Biochemist: Which surface of the target does this antibody Fv cover? The target is a DUF1488 domain-containing protein from Hyphomicrobiales.

Target sequence: MSLSFPNRSRSYDASTNRIRFIGHDGMFEVPFLVDADVFPGASTEAAYLAAFDAGRDVIQRAAAKAYGYTRRRLYILTASDFR

Starting VH and VL sequences: VH: EVQLVESGGGLVQPGGSLRLSCAASGFTFSRAVMNWVRQAPGKGLEWVGEIDNKSKDYTTHYAESVKGRFTISRDDSKNSLYLQMNSLKTEDTAVYYCARLRLALSSSGTFSLTFDPWGQGTTVTVSS VL: DIVMTQTPLSLSVTPGQPASISCKSSQSDVGDHLRSNLNWVLQKPGQSPQRLIYEASKRASGVPDRFSGSGSGTDFTLKISRVEAEDVGVYYCMQLAKLPTFGQGTKLEIK

This is the structural model for those sequences.
């Protein structure tokens, strides 16, 4: 498993209420989404991104776990990924 | 006001079938990870199973005691969670609760998991 | 599966006195992950379970400060500094670090 996160960019998509971030498996970019509603108490773009930044290491570990468990065309993290 | 309300409990004979429902309100049900928990009379709480959302293709996990007999499903358009119970045994007699797996932001800067909310429960009695 | 073992299974306490409940896990290598996902729930007579403690030590909304949780590694404790009549019920520890498991429950009664 060689997933890494050298690209630290992230963005909030209001139309889906999700935060987008990017992992790398070698030369491949692997897009990830996390539902903003996993951050209870946040309700604005700034608050969602602040929560993401505060929890980045935990979110990246959850993403790596989801990626290593099964192959998918799209990775959307849920509460179960944080086990 | 986040709420879960179970229904569908009743009396059924061993070998029979029963379908429980859990109606959700006050949160985005279609994105929630949902669980069933049961409690036999005079006994403790026992996890039954969970179902993830559409982004995980509704993957399910079950306690060993119910594998092959119980099926968890959901209808996101109706904000409803279901438990299909087949080949029922007397040891399946219990109050059945639904619960949402929730991620809580900790003041220590970590994310933690909890069940919030719990439903009120519905009673299943398996007896000849 | 992670086995959670509670002691004692039953407590009878005079009002105003402290109570203490232990919860021990079968796995020692879940460190902060277990503590982060260690919950206590209370089931009052005739009611459904309700949240009491999350992250081993954090009180859920509306829970009085006479309730406190502590612990790390495999050993966790719930304490009530001064038991009141409304505290009667069954207390369960619950871990969500893996597939959910519960302790056996501790029944608290008033003498």
């Amino acid at each position: 498993m060689s997933l890494s996160f050298p690209n630290r960019s992230r963005s909030y998509d209001a139309s889906t209420n999700r935060i987008r971030f990017i992992g790398h498996d070698g030369m491949f970019e692997v897009p990830f989404l996390v539902d903003a509603d996993v951050f209870p108490g946040a309700s604005t773009e700034a608050a969602y991104l602040a929560a993401f930044d505060a929890g980045r290491d935990v979110i990246q570990r959850a993403a790596a776990k989801a990626y290593g468990y099964t192959r998918r065309r799209l990775y959307i993290l849920t509460a179960s990924d944080f086990r | 006001e986040v709420q879960l309300v179970e229904s569908g409990g009743g009396l059924v004979q061993p070998g029979g079938s029963l379908r429980l429902s859990c109606a959700a309100s006050g949160f985005t049900f279609s994105r929630a990870v949902m669980n069933w928990v049961r409690q036999a009379p005079g006994k403790g709480l026992e996890w039954v199973g969970e179902i993830d959302n559409k982004s995980k293709d509704y993957t399910t996990h079950y306690a060993e005691s119910v594998k092959g007999r119980f099926t968890i499903s959901r209808d996101d358009s109706k904000n409803s969670l279901y438990l299909q119970m087949n080949s029922l045994k007397t040891e399946d007699t219990a109050v059945y609760y639904c619960a949402r797996l929730r991620l809580a932001l900790s003041s220590s800067g970590t994310f933690s998991l909890t069940f919030d909310p719990w439903g009120q429960g519905t009673t299943v009695t398996v007896s000849s | 599966d992670i086995v959670m073992t509670q002691t004692p299974l039953s407590l009878s306490v005079t009002p105003g006195q402290p109570a203490s409940i232990s919860c021990k896990s079968s796995q020692s290598d879940v460190g902060d992950h277990l503590r982060s996902n260690l919950n206590w729930v209370l089931q009052k007579p005739g009611q459904s379970p309700q949240r009491l403690i999350y992250e081993a030590s954090k009180r859920a909304s509306g829970v009085p400060d006479r309730f406190s949780g502590s612990g790390s590694g495999t050993d966790f404790t719930l304490k009530i500094s001064r038991v009141e009549a409304e505290d009667v019920g069954v207390y369960y520890c619950m871990q969500l670090a893996k597939l959910p498991t519960f302790g056996q429950g501790t029944k608290l009664e008033i003498k």

Structural biologist: It covers a largely helical face that includes Val38, Val58 and Ala79 through Arg83, along with nearby strands and loops. Numbering is sequential along each chain, and residues without a VH or VL label are the target's. Every structure and effect on binding here comes from computation rather than measurement.

Biochemist: What does VH L101W do?

Structural biologist: It is predicted to weaken binding, so the start remains the parent sequence, the best design so far. VH Leu101 rests against Ala79, whereas tryptophan lies against Ser80 and Arg83. VH Asp52 also loses its hydrogen bond to Thr78, perhaps because the bulky ring disturbs the local fit.

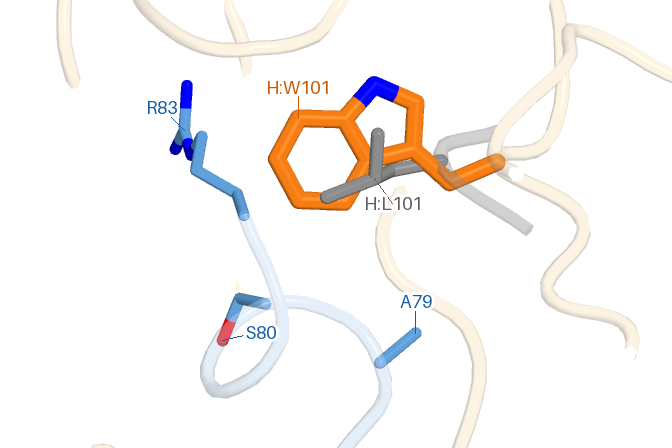
VH L101W near Ala79, Ser80 and Arg83, with the old side chain gray, the new one orange and target residues blue. These views use one predicted model apiece and draw its polar contacts as dashes; the description keeps to bonds found in a majority of the models.

Biochemist: How about VH R31N/F111G?

Structural biologist: Predicted affinity is about the same, and neither edit is kept. At VH 31, asparagine gives up the salt bridge to Asp35 but still hydrogen-bonds to the Thr16 backbone, adds a bond to the Asn17 backbone and removes a positive charge near Arg18. Glycine at VH 111 loses the packing against Ile59 and Phe82. Gains and losses may cancel.

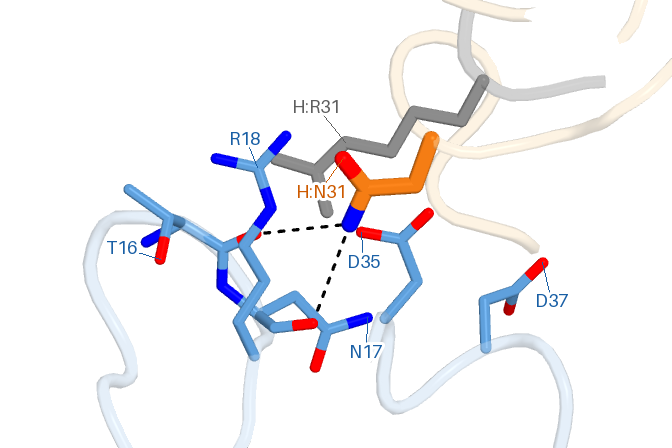
VH R31N with target Thr16, Asn17, Arg18 and Asp35.

Biochemist: And VH T28L with VL K98S?

Structural biologist: This variant is predicted to bind more tightly and becomes the parent sequence. VH 28 has no lasting target contact either way. VL Lys98 only grazes Arg83, while serine there makes a backbone hydrogen bond to it. Removing a positive charge beside arginine plausibly helps, though the edits are not separated.

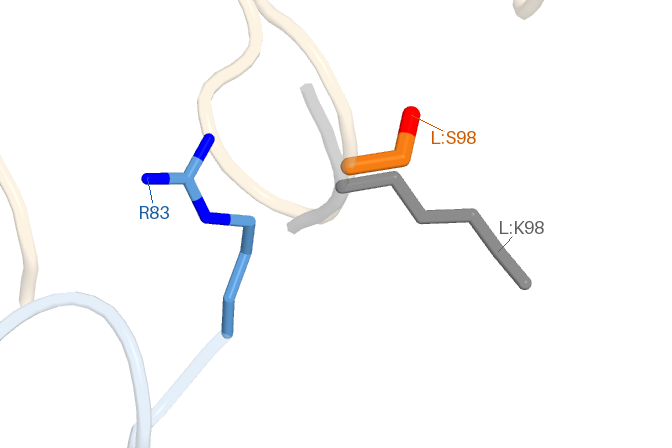
VL K98S beside target Arg83.

Biochemist: What happens with VH R31E/S55Q?

Structural biologist: It is expected to reduce affinity sharply and is dropped. VH Glu31 pairs with Arg18 but loses the links to Thr16 and Asp35. VH Gln55 keeps the backbone bond to Arg72, with its packing moving from Ile76 to that arginine. VH Asp52 and VH Lys56 both lose hydrogen bonds to Thr78, suggesting a wider disturbance that the new contacts cannot repay.

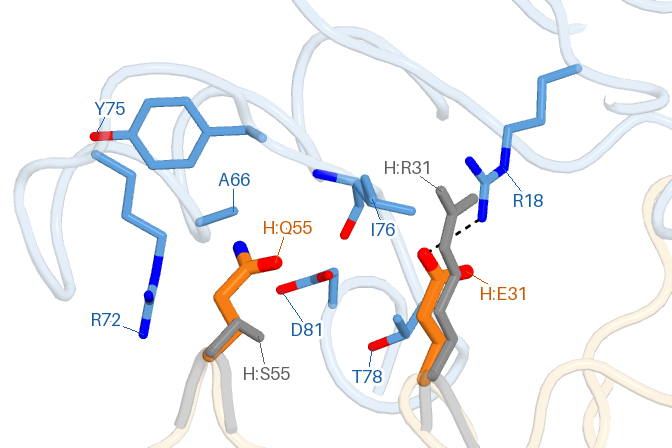
VH R31E/S55Q near target Arg18, Arg72, Ile76 and Thr78, with the old binder laid onto the new pose.

Biochemist: What about VH L103A?

Structural biologist: Modelled binding hardly changes, and the parent sequence stays. Alanine loses leucine's contact with Val38 but still reaches Ala79 and Phe82, which may be enough.

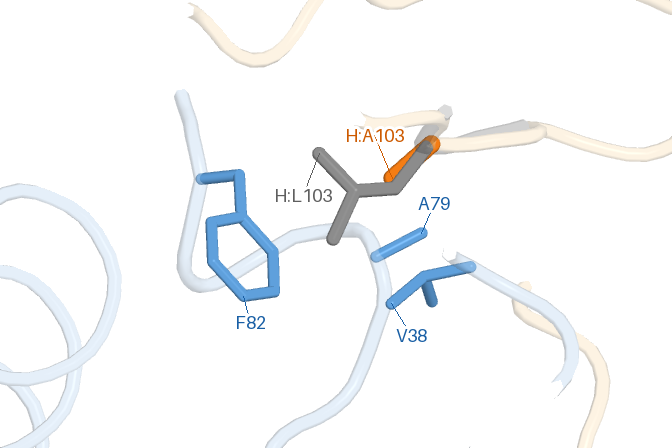
VH L103A with target Val38, Ala79 and Phe82.

Biochemist: And VH V33T with VL L99V?

Structural biologist: That variant is less likely to bind, by the model, and is set aside. Either residue at VH 33 only skims Thr78, Ala79 and Ser80, and shortening VL Leu99 removes a faint contact with Arg83. These small differences do not explain the result.

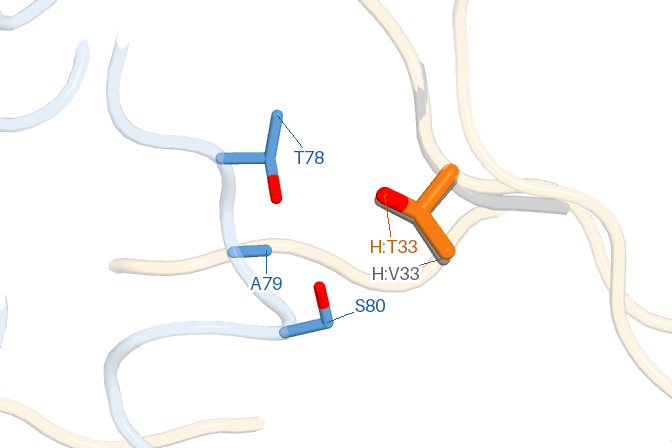
VH V33T near target Thr78, Ala79 and Ser80.

Biochemist: How does VH R31N/D52E fare?

Structural biologist: It is predicted to bind far more weakly and is not kept. This time VH Asn31 lies against Asp35 without bonding to Thr16. VH Glu52 retains the hydrogen bonds to Thr78 and Ser80, but its extra length may shift the loops, since backbone bonds from VH Ser55 to Arg72 and VH Leu105 to Val38 disappear. Neither edit can be blamed alone.

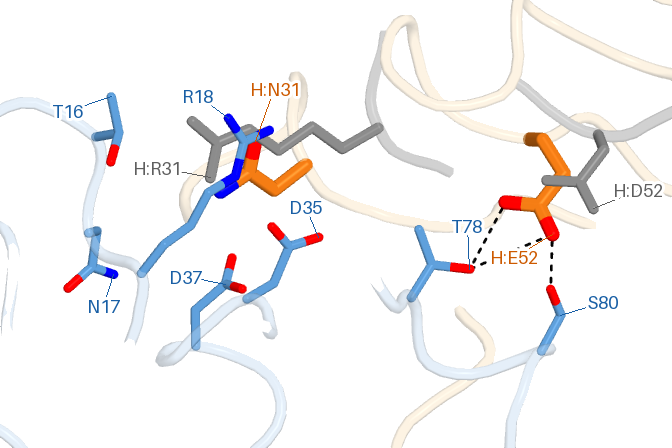
VH R31N/D52E with target Thr16, Asp35, Thr78 and Ser80.

Biochemist: What about VH R31T by itself?

Structural biologist: It is predicted to weaken binding greatly, so arginine stays. Threonine touches Asp35 and hydrogen-bonds to Asp37, but the Asp35 salt bridge and Thr16 backbone bond are gone. The Thr16 bond may matter especially, as the only tolerated variant at this position preserves it.

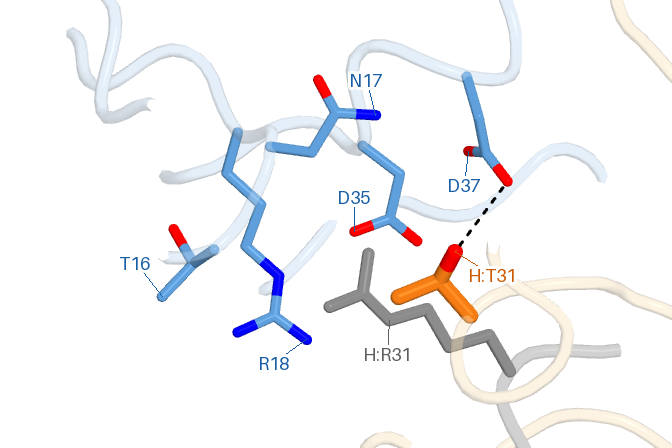
VH R31T with target Thr16, Arg18, Asp35 and Asp37.

Biochemist: And VH E50Q with VL S98W?

Structural biologist: The pair is expected to reduce affinity and is discarded. The salt bridge from VH Glu50 to Arg83 becomes a hydrogen bond, while VL Trp98 keeps the backbone bond to that arginine. Losing the charge pairing is a plausible cause, though tryptophan's bulk could contribute.

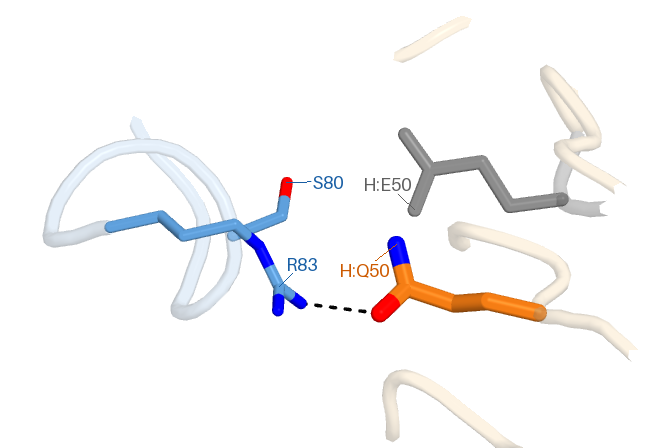
VH E50Q beside target Ser80 and Arg83.

Biochemist: What does VH N53T do?

Structural biologist: It is expected to enhance affinity and joins the parent sequence. Asparagine scarcely reaches Thr78, whereas threonine packs against it, and VH Asp52 loses its own packing there. The branched side chain may fit this spot more snugly in the current parent sequence.

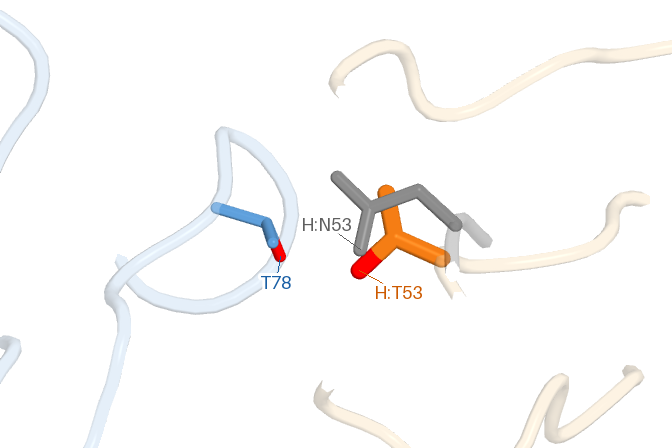
VH N53T beside target Thr78.

Biochemist: How about VH L105I/F111A?

Structural biologist: Together they are predicted to strengthen binding, and both carry forward. Like leucine, VH Ile105 forms a backbone-to-backbone hydrogen bond with Val38 and nestles among Val38, Phe39, Val58, Ile59 and Phe82. VH Ala111 keeps Val58 but loses Phe82. Isoleucine with a smaller neighbor may suit this hydrophobic patch better, though the contacts alone do not show why.

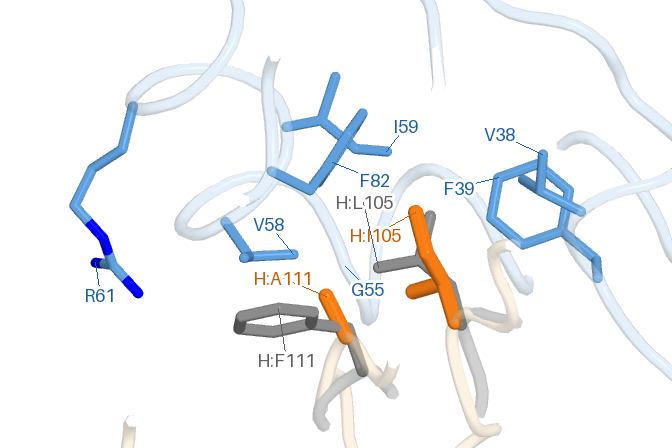
VH L105I/F111A with target Val38, Phe39, Val58, Ile59 and Phe82.

Biochemist: And VH E50D with VL A97W?

Structural biologist: Expected affinity stays about level, so neither is adopted. Aspartate preserves the salt bridge to Arg83, consistent with charge mattering more than length at VH 50. At VL 97, tryptophan merely brushes Arg83, as alanine does.

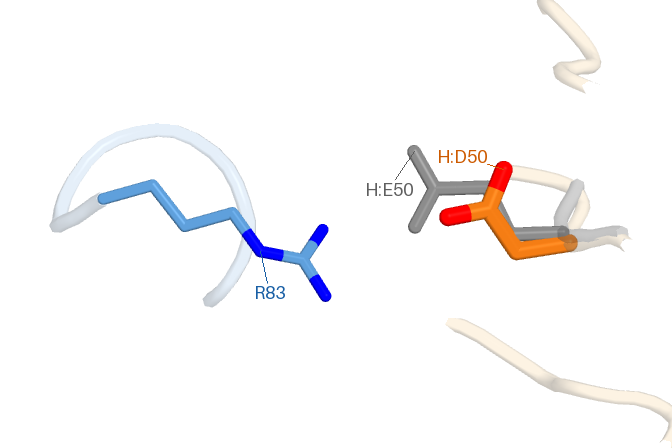
VH E50D beside target Arg83.

Biochemist: What comes of VL S98G/L99I?

Structural biologist: The model sees little difference in binding, and the parent sequence stands. VL Ser98 now only grazes Arg83, as does glycine, and isoleucine at VL 99 loses a similarly faint contact. There seems little to lose here.

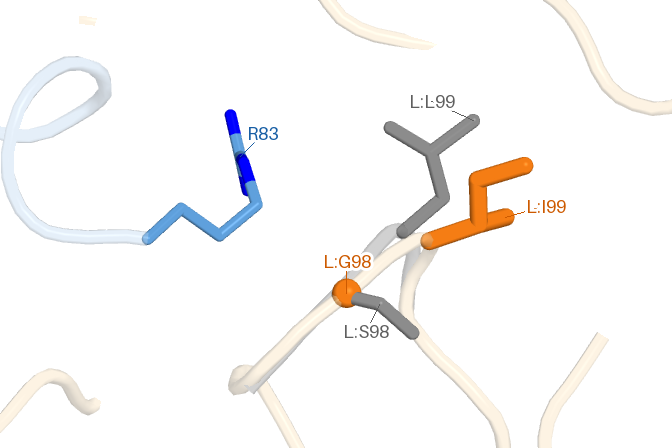
VL S98G/L99I near target Arg83.

Biochemist: And VH T53N/S112N?

Structural biologist: Binding is predicted to be much the same, and the edits are left out. Restoring VH Asn53 loosens its contact with Thr78, but VH Asp52 packs there again and VH Ser55 bonds to the Ile76 backbone. VH 112 makes no stable contact either way. Threonine's advantage may therefore depend on the surrounding sequence.

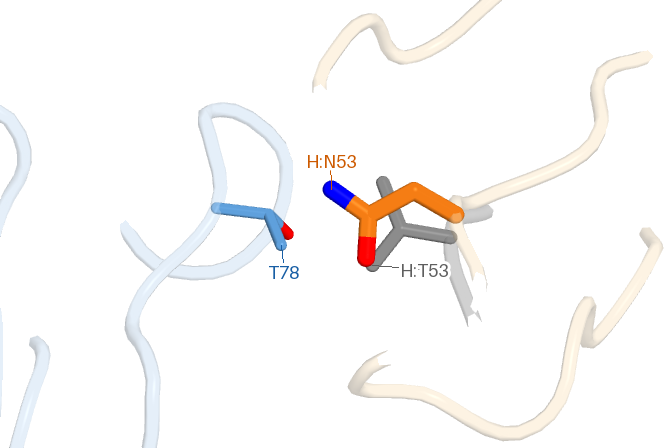
VH T53N beside target Thr78.

Biochemist: What about VH L28T/S108G?

Structural biologist: Computed affinity is essentially unchanged, so the parent sequence holds. Glycine removes a marginal contact with Ala54, and VH 28 still has no steady partner. This hints that VL K98S contributes more than VH T28L to their joint gain.

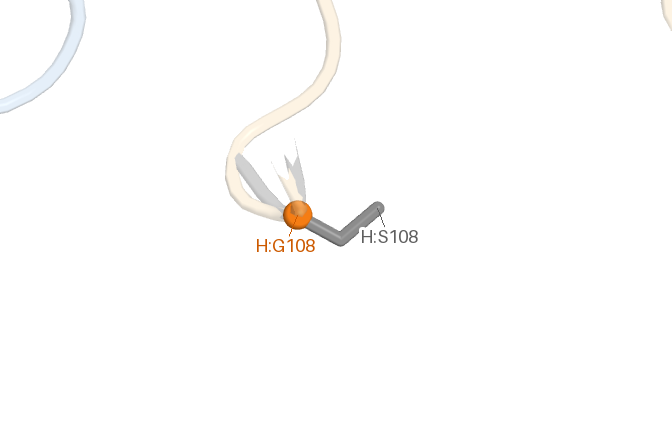
VH S108G, with no target residue close enough to draw.

Biochemist: How does VH I105G with VL L99I do?

Structural biologist: It is far less likely to bind, by the model, and is rejected. VH Gly105 loses the hydrophobic packing and the Val38 backbone bond, leaving a glancing contact with Pro40. VL L99I again loses its faint touch on Arg83, but it is tolerated in the earlier pair, so the vacated patch and more flexible loop are the likelier cause.

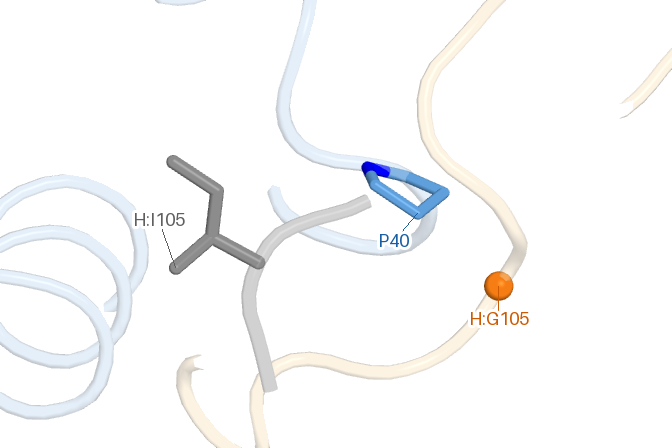
VH I105G near target Pro40, with the old binder laid onto the new pose.

Biochemist: And VL L96G/S98G?

Structural biologist: No clear change in affinity is predicted, and neither edit is retained. VL 96 stays at the fringe of Arg83, while VL Gly98 gains a backbone hydrogen bond to it. That bond needs no side chain and brings no evident net benefit here.

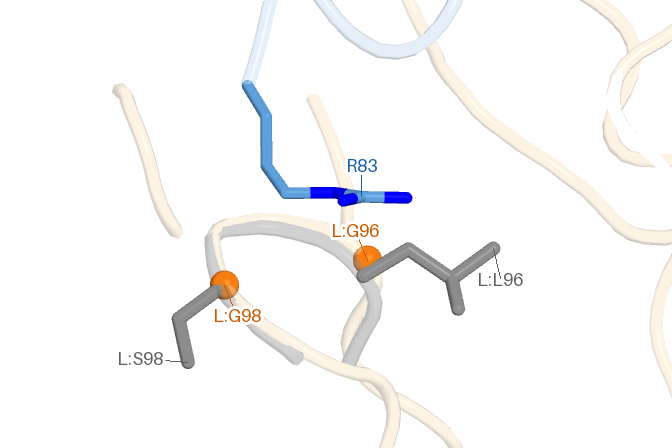
VL L96G/S98G near target Arg83.

Biochemist: What about VH S107F with VL H33L?

Structural biologist: It is expected to bind about as well as the parent sequence, which stays. Phenylalanine at VH 107 hardly reaches Ala54, just like serine. VL Leu33 trades histidine's packing against Arg83 for light contact with Phe82 and Arg83, while VH Ala111 picks up Phe82, possibly compensating.

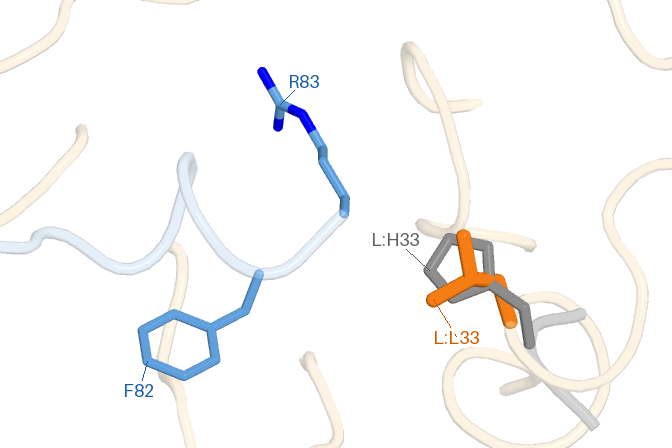
VL H33L with target Phe82 and Arg83.

Biochemist: Which design is best overall?

Structural biologist: The one carrying VH T28L/N53T/L105I/F111A and VL K98S. It is predicted to bind far more tightly than the start, and its interface is modelled with confidence.

Its sequences: VH: EVQLVESGGGLVQPGGSLRLSCAASGFLFSRAVMNWVRQAPGKGLEWVGEIDTKSKDYTTHYAESVKGRFTISRDDSKNSLYLQMNSLKTEDTAVYYCARLRLAISSSGTASLTFDPWGQGTTVTVSS VL: DIVMTQTPLSLSVTPGQPASISCKSSQSDVGDHLRSNLNWVLQKPGQSPQRLIYEASKRASGVPDRFSGSGSGTDFTLKISRVEAEDVGVYYCMQLASLPTFGQGTKLEIK

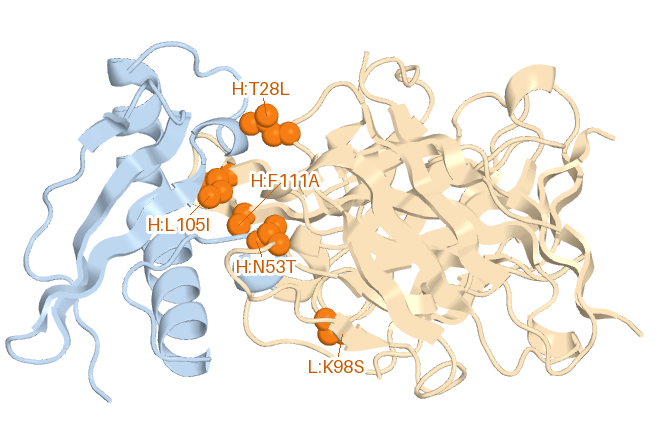
The whole final complex, with the target pale blue, the binder pale orange and side chains that differ from the start as orange spheres.

Biochemist: So what does this target want from a binder?

Structural biologist: The predictions favor a branched hydrophobic side chain at VH 105, filling the patch around Val38, Ile59 and Phe82 while its backbone bonds to Val38. Isoleucine there does best, paired with alanine at VH 111. Around that patch they favor matched polar groups: arginine at VH 31 for Thr16 and Asp35, an acid at VH 50 for Arg83, and aspartate at VH 52 for Thr78 and Ser80. VH Lys56 and VH Asp57 pair with Asp81 and Arg72, though no variant tests them. More tentatively, they favor threonine at VH 53 and a small, uncharged residue at VL 98.

They disfavor glycine at VH 105, tryptophan at VH 101 and replacements at VH 31 that lose the Thr16 bond. Judging from paired edits, neutralizing VH Glu50 and lengthening VH Asp52 are also best avoided.